Designing a nanobody against a bacterial heptose phosphatase

The binder covers a patch of strands, flanked by loops and helices, on bacterial D,D-heptose 1,7-bisphosphate phosphatase. This surface mixes hydrophobic side chains, charged groups and exposed backbone.

Target: MRACVFLDRDGVLNRNVLRDGRQNAPRRLEDYRLLPGVQKAVERLKQAGFAIVVVTNQPDIGNRAVDPAIANAMNERLRSKINPDAIEMCPHTRADGCTCRKPKPGMLLTAAKRLGIDLERSFMVGDRFTDIGAGQAAGCFSILLGDGYGEAAVATPDARAANLPKAVDLILNMQAKPK

Starting nanobody: QVQLVESGGGPVEAGGSLRLSCAASGRISDNFWMAWFRQAPGKEREFLSVLSIRRGFTSIADSVKGRFTMSRDPAKITVYLQMNGLKPEDTAVYYCAAANRVITDTPSREPTYSDWGQGTQVTVSS

The predicted pose of the binder on its target:
């Protein structure tokens, strides 16, 4: 029924932290910082009628590297800033074999069923190729922010953008095929 | 390399309609985009619309939204520009363009597209 923009959290909405030379999710609430322009970017999408759903892998929970209460506090801060229609969080490690961890589409499919989302008219925006994989497996138009950090390209994005505001420019100039 | 052949241009009276087509041939990848631009005499080339062939997503410039519609033939690598409510200021050479890659620029910028047709003239008389 309704088109949605699915948004990764870390590296799309909030800054990553550099840990051991790699881009990672923040583990402390004081390290949780929104990226420039993301609040306005999300508001532009809402004004255009899109549902907004955040989809995030948080394996630090499953690895016991972050307290679930701290992870939830980050999500509550995000909710207060952008007021999404849903936040879907996967706490699992790769070894857990769940259906929700990106690049599997489980979080997108769950939100789409609950919220009445038309996935073929929807977008997935992420900073990693696993976001692209999840979006494509769900049937969404996929947008990669940046270059994927040199990680293996498990899927080819439909488009790239430098940041979320630029991805929103692209989204707002596009529409799904009529049907 | 991709070859593009436009057709459907010509004279038309103000208020009239015209349908342009562009057929693509050559090596076509999964990330294949086709676009329409136009260039009026003495003006810079203007973006009109773009379509993702595989995904079917389209974008259309605000200046022609509501009057122009881009579509595709699902059986062929062919796109159309349906132009309604034509005005004398729509007089231009209309170009088909293609990008056979993941786009990284906004679709409205000429460098996004590596392949261009020769253009077809549209002349709108009052």
């Amino acid at each position: 029924m309704r088109a949605c923009v699915f948004l990764d959290r870390d590296g799309v909405l909030n800054r990553n932290v550099l840990r051991d030379g790699r881009q990672n999710a923040p583990r402390r609430l004081e390290d949780y910082r929104l990226l420039p322009g993301v609040q306005k970017a999300v508001e532009r999408l809402k004004q255009a009628g899109f549902a907004i759903v955040v989809v995030t892998n948080q394996p630090d929970i499953g690895n016991r590297a972050v307290d679930p209460a701290i992870a939830n506090a980050m999500n509550e801060r995000l909710r207060s800033k952008i007021n999404p229609d849903a936040i879907e969080m996967c706490p699992h490690t790769r070894a857990d074999g769940c259906t929700c961890r990106k690049p599997k589409p489980g979080m997108l499919l769950t939100a789409a069923k609950r919220l009445g989302i038309d996935l073929e008219r929807s977008f997935m925006v992420g900073d990693r190729f696993t976001d692209i994989g999840a979006g494509q497996a769900a049937g969404c138009f996929s947008i990669l922010l940046g270059d994927g950090y040199g990680e293996a390209a498990v899927a080819t994005p439909d488009a790239r953008a430098a940041n979320l505001p630029k991805a929103v420019d692209l989204i707002l100039n596009m529409q799904a095929k009529p049907k | 390399q991709v070859q593009l052949v436009e057709s459907g241009g010509g004279p038309v009276e103000a208020g009239g309609s015209l349908r342009l087509s562009c057929a693509a041939s050559g090596r076509i990848s999964d990330n294949f985009w086709m676009a329409w631009f136009r260039q009026a005499p003495g003006k810079e080339r203007e973006f009109l619309s773009v379509l993702s062939i595989r995904r079917g997503f389209t974008s259309i410039a605000d200046s022609v939204k509501g009057r122009f519609t881009m579509s595709r033939d699902p059986a062929k690598i062919t796109v159309y520009l349906q132009m309604n409510g034509l005005k004398p200021e729509d007089t231009a050479v209309y170009y088909c363009a293609a990008a056979n890659r993941v786009i990284t620029d906004t679709p409205s910028r000429e460098p996004t597209y590596s392949d261009w047709g020769q253009g077809t003239q549209v002349t709108v008389s009052s």

Residues are numbered sequentially along each chain, not by an antibody scheme. All structures and binding effects here are computed estimates that experiments would have to confirm. Each trial modifies the incumbent, the best design so far.

1. Is binding lower or higher after F57G? Prediction: Much lower. In the binder's CDR2, F57 nestles among target R121, F123, F141, M174, Q175 and A176. Glycine has no side chain to fill this largely hydrophobic site, which probably explains why the variant cannot be placed reliably. The starting design stays.

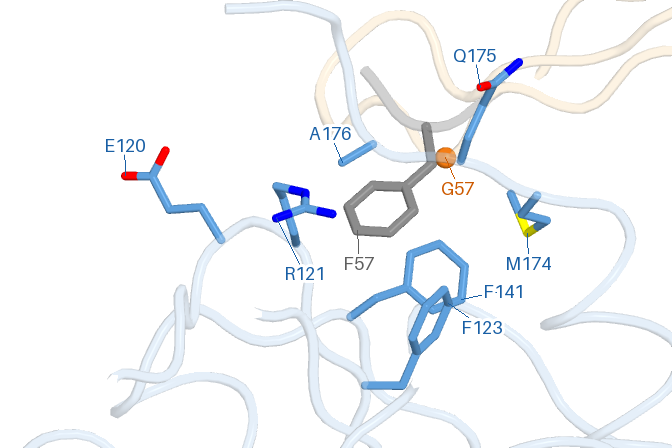
F57G laid onto the earlier design's pose, with the old side chain gray, the new residue orange and target residues, including F123, F141 and M174, blue. The close-ups each come from a single predicted structure, whose polar contacts are dashed; the text goes by what most predictions agree on, which may be fewer bonds.

2. Does the variant with R101S and T104A enhance binding? Prediction: Yes, it does. CDR3 position 101 has no lasting target contact before or after. Binder T104 rests against target R160, whereas alanine only grazes it. A smaller residue may help the loop settle, but the contacts do not explain the gain. Both changes carry forward.

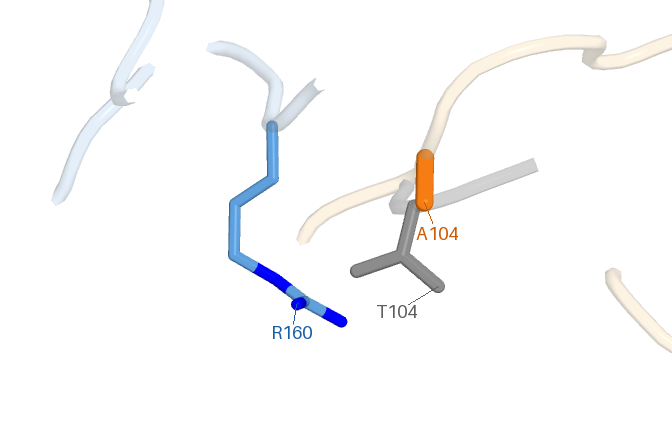
T104A beside target R160.

3. Do G56H and D105Y improve binding? Prediction: No, they make it far worse. Binder G56 brushes target Q175, while binder D105 lies against target A161 and hydrogen-bonds to the backbone of R160 and A162. No dependable binding mode emerges for the variant. Either new ring might crowd the target's backbone, and both are dropped.

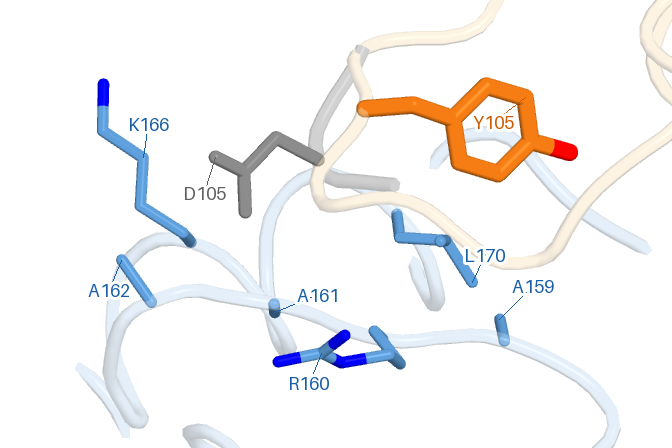
D105Y near target R160, A161, A162 and K166.

4. What is the likely effect of W33R? Prediction: A large loss in binding. In CDR1, W33 lies against target F141 and M174. Arginine puts a flexible, charged chain where a broad ring covers nonpolar surface, a plausible reason the variant finds no convincing fit. The incumbent keeps W33.

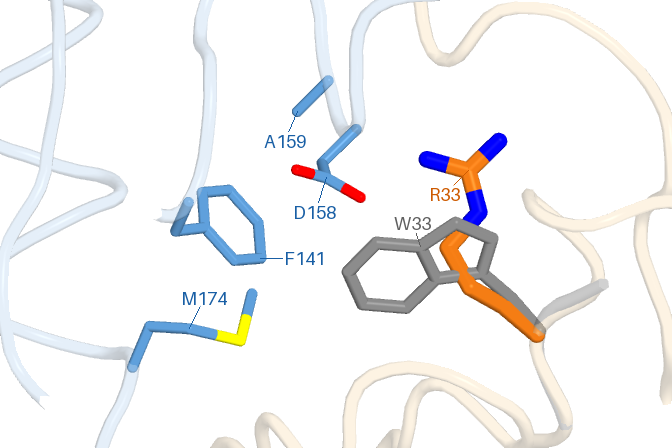
W33R laid onto the earlier design's pose, near target F141, D158 and M174.

5. Would R55W, G56M and S59N together be a gain or a loss? Prediction: A large loss. Binder R55 forms a salt bridge with target D158, leans on F141 and hydrogen-bonds to the backbone of G139 and C140. Binder S59 bonds to the backbone of target N173 and touches M174, while binder G56 makes little contact. The variant's placement is uncertain. Losing arginine's polar network could be costly, but no single change can be blamed, and none is kept.

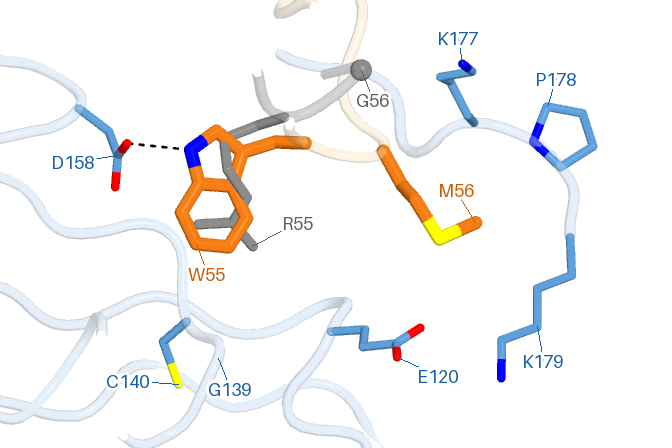
R55W and G56M near target G139, C140, D158 and K177.

6. Is the interaction likely to be reinforced by A104S and P107D? Prediction: No, it is likely to be severely undermined. Binder A104 skims target R160, and binder P107 sits against target L170. The variant has no trustworthy docked position. A carboxylate would suit that leucine poorly, though the serine may also contribute. The incumbent stands.

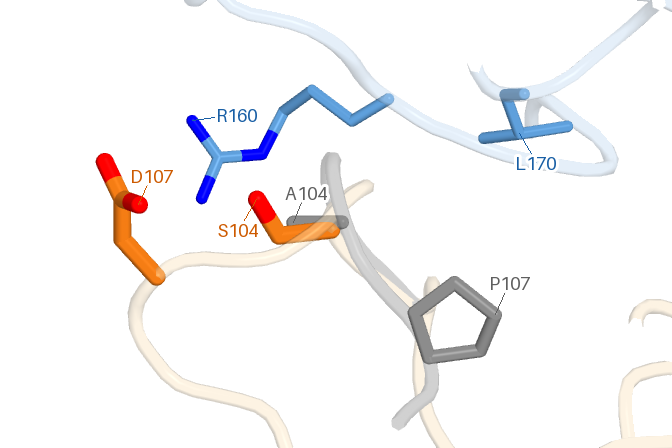
A104S and P107D with target R160 and L170.

7. Is binding lower or higher after R55N and S59T? Prediction: Lower. Binder N55 still touches target F141 and hydrogen-bonds to D158, but lacks the salt bridge and the bonds to G139 and C140. Binder T59 touches target N173 and M174 without serine's hydrogen bond. Either loss of polar contacts could account for the decline, and neither change is kept.

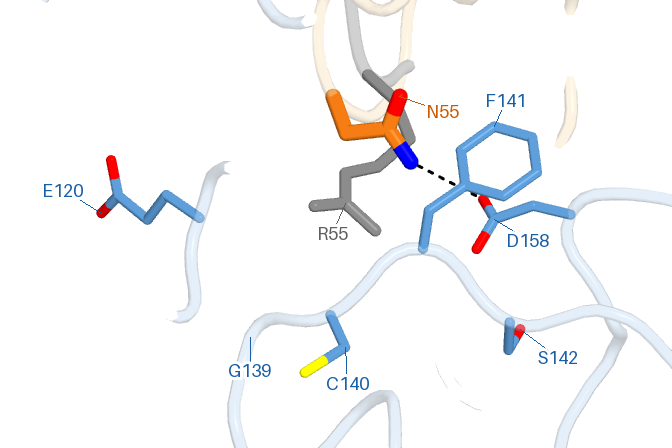
R55N near target G139, C140, F141 and D158.

8. Does the variant with V102I and I103D enhance binding? Prediction: Yes, binding strengthens. Backbone hydrogen bonds to target R160 move from binder positions 103 and 105 to 102 and 104, suggesting that CDR3 slips by one residue along the target strand. Position 102 gives up its packing against target P157, A159 and R160, and binder D103 only grazes R160. Binder N31 now reaches target T156, and binder W33 bonds to the backbone of target D158. The rearrangement apparently outweighs the loss of contact between binder F57 and target R121, and between binder P107 and target L170. Both changes carry forward.

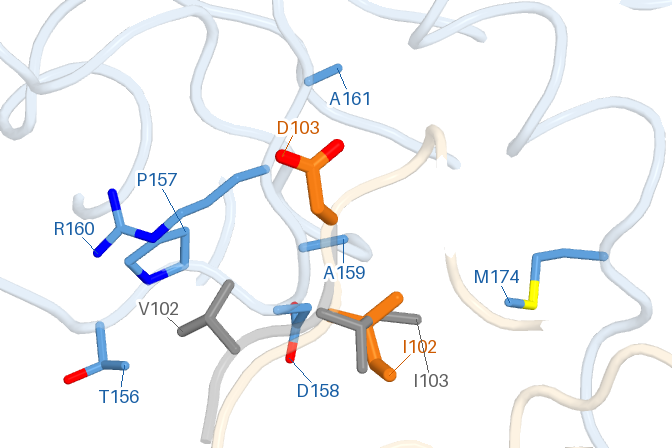
V102I and I103D beside target P157, A159, R160 and A161.

9. Do S59L and A104P improve binding? Prediction: No, they weaken it greatly. Binder S59 hydrogen-bonds to target N173, and binder A104 pairs with the backbone of target R160 while touching A161, K166 and L170. Leucine has no hydroxyl and proline no backbone NH, so either could break a bond, although the modelled complex is too uncertain to tell. Both are discarded.

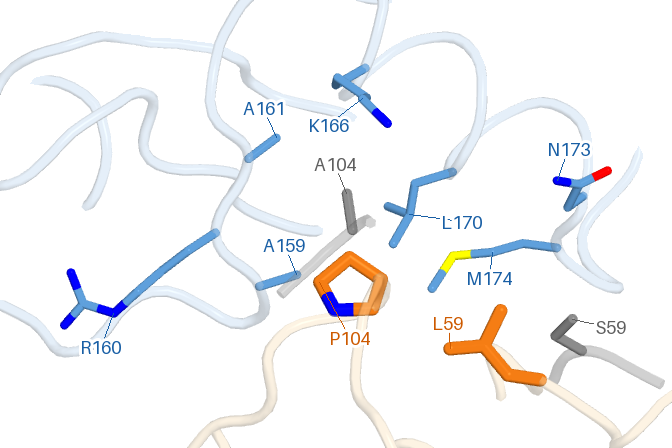
A104P and S59L with target R160, L170, N173 and M174.

10. What is the likely effect of P107F? Prediction: A gain in binding. Binder P107 has no persistent target contact in the incumbent, whereas phenylalanine reaches target L170. The larger hydrophobic side chain probably spans a gap that proline no longer closes. Binder I102 also gains contact with target A159. F107 joins the incumbent.

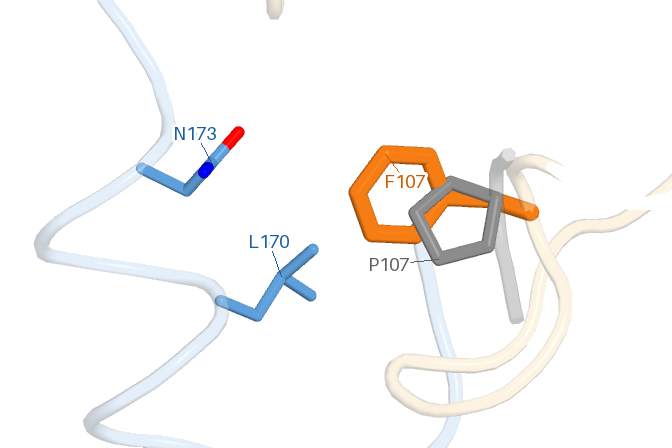
P107F beside target L170 and N173.

11. Would R54Y be a gain or a loss? Prediction: A loss. Binder R54 forms a salt bridge with target D158 and bonds to the backbone of T156. Tyrosine holds no steady contact, and neighbouring binder R55 loses its packing against target C140 and F141. This acidic spot seems to favor a positive partner, and R54 stays.

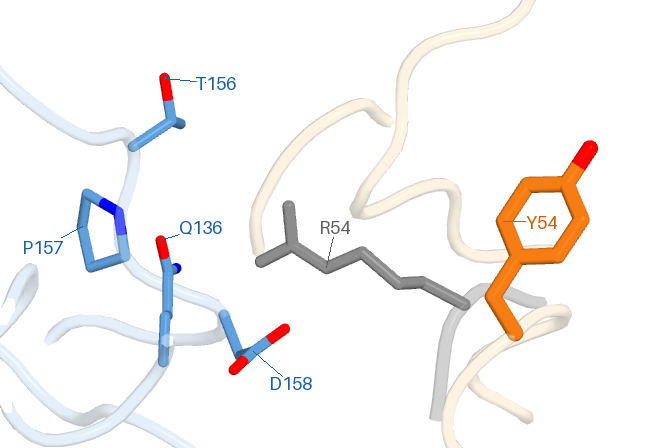
R54Y near target T156, P157 and D158.

12. Are W33Y, R54S and S59R likely to reinforce the interaction? Prediction: No, they are likely to weaken it sharply. Binder Y33 keeps the bond to target D158 but loses F141 and M174. Binder S54 reaches neither target T156 nor D158, and binder R59 touches target N173 without serine's hydrogen bond or M174 contact. Binder F107 also leaves target L170. These losses probably add up, and the incumbent remains.

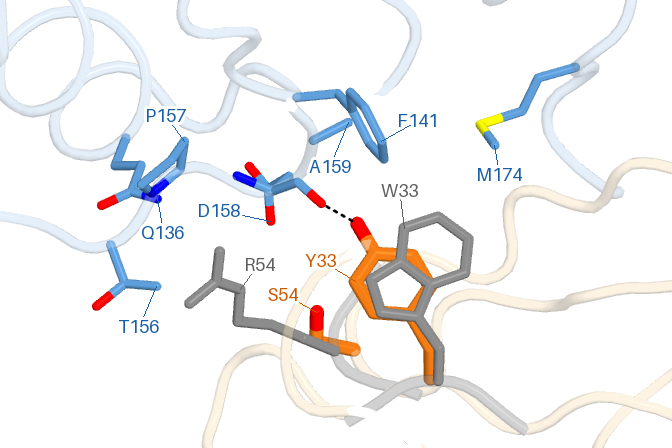
W33Y and R54S with target F141, T156, D158 and M174.

13. Is binding lower or higher after F32L, T58A and D103Y? Prediction: Higher. Binder position 32 has no stable target contact either way. Binder A58 loses threonine's contact with target P178 but keeps the backbone bond to Q175. Binder Y103 lies against target R160, which aspartate only skims, while binder D105 loses its salt bridge to target K166. Aromatic rings often pack well against arginine, but tyrosine's share is not isolated. All three changes carry forward.

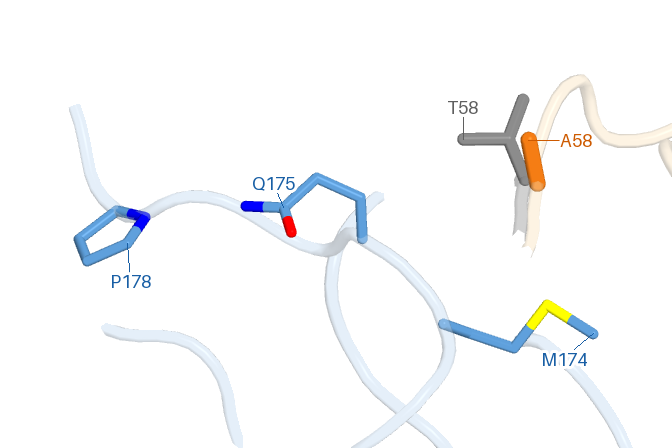
T58A beside target M174, Q175 and P178.

14. Does the N31S variant enhance binding? Prediction: No, it reduces binding. Binder N31 touches target T156 and D158 and hydrogen-bonds to the backbone of P157 and D158. Serine retains only the T156 contact, probably because it is too short. Binder R54 and R55 also lose bonds to target T156 and E120, respectively, and new contacts with target K177 evidently fail to compensate. N31 stays.

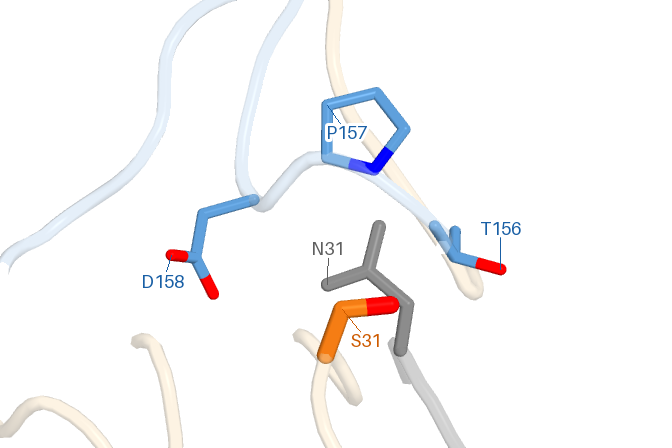
N31S beside target T156, P157 and D158.

15. Do N31K, S59F and A104L improve binding? Prediction: No, they make it much worse. Binder K31 trades bonds to the target backbone for a salt bridge with target D158, while binder R54 loses its own. Binder F59 touches target L170, N173 and M174 but offers no hydroxyl. Binder L104 meets target L170 but loses the backbone pairing with R160. The new contacts seem a poor exchange for those hydrogen bonds, and all three changes are dropped.

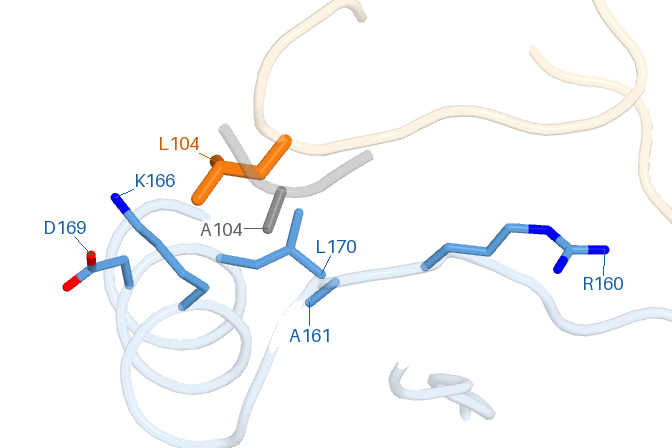
A104L near target R160, A161, K166 and L170.

The best design comes from trial 13 and is predicted to bind far better than the start, with a confidently modelled interface. It carries F32L, T58A, R101S, V102I, I103Y, T104A and P107F.

Final nanobody: QVQLVESGGGPVEAGGSLRLSCAASGRISDNLWMAWFRQAPGKEREFLSVLSIRRGFASIADSVKGRFTMSRDPAKITVYLQMNGLKPEDTAVYYCAAANSIYADTFSREPTYSDWGQGTQVTVSS

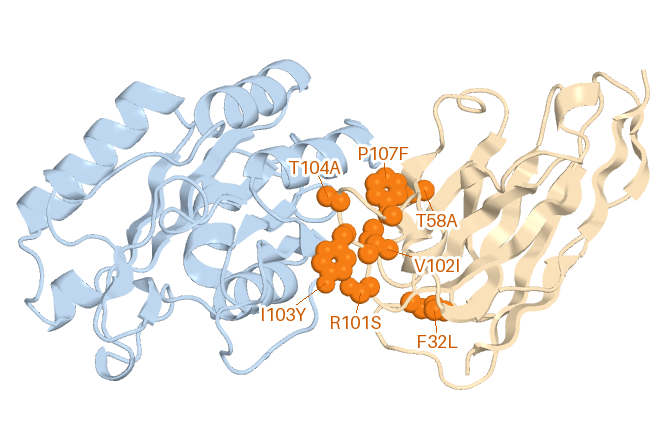
The final complex, with the target pale blue, the binder pale orange and side chains that differ from the start as orange spheres.

The predictions favor large aromatics at binder positions 33 and 57, covering target F141 and M174, and phenylalanine at 107, reaching target L170. Around target D158, they favor the binder's N31 amide and the positive charges of R54 and R55. Backbone pairing joins binder I102 and A104 to target R160, and binder A58 to target Q175. A small hydrogen-bonding serine appears to suit position 59, and alanine position 104, although these preferences, like that at 55, rest on combined changes. The predictions argue against stripping the aromatic anchors, shortening the polar side chains around target D158, or adding bulk at the expense of hydrogen bonds.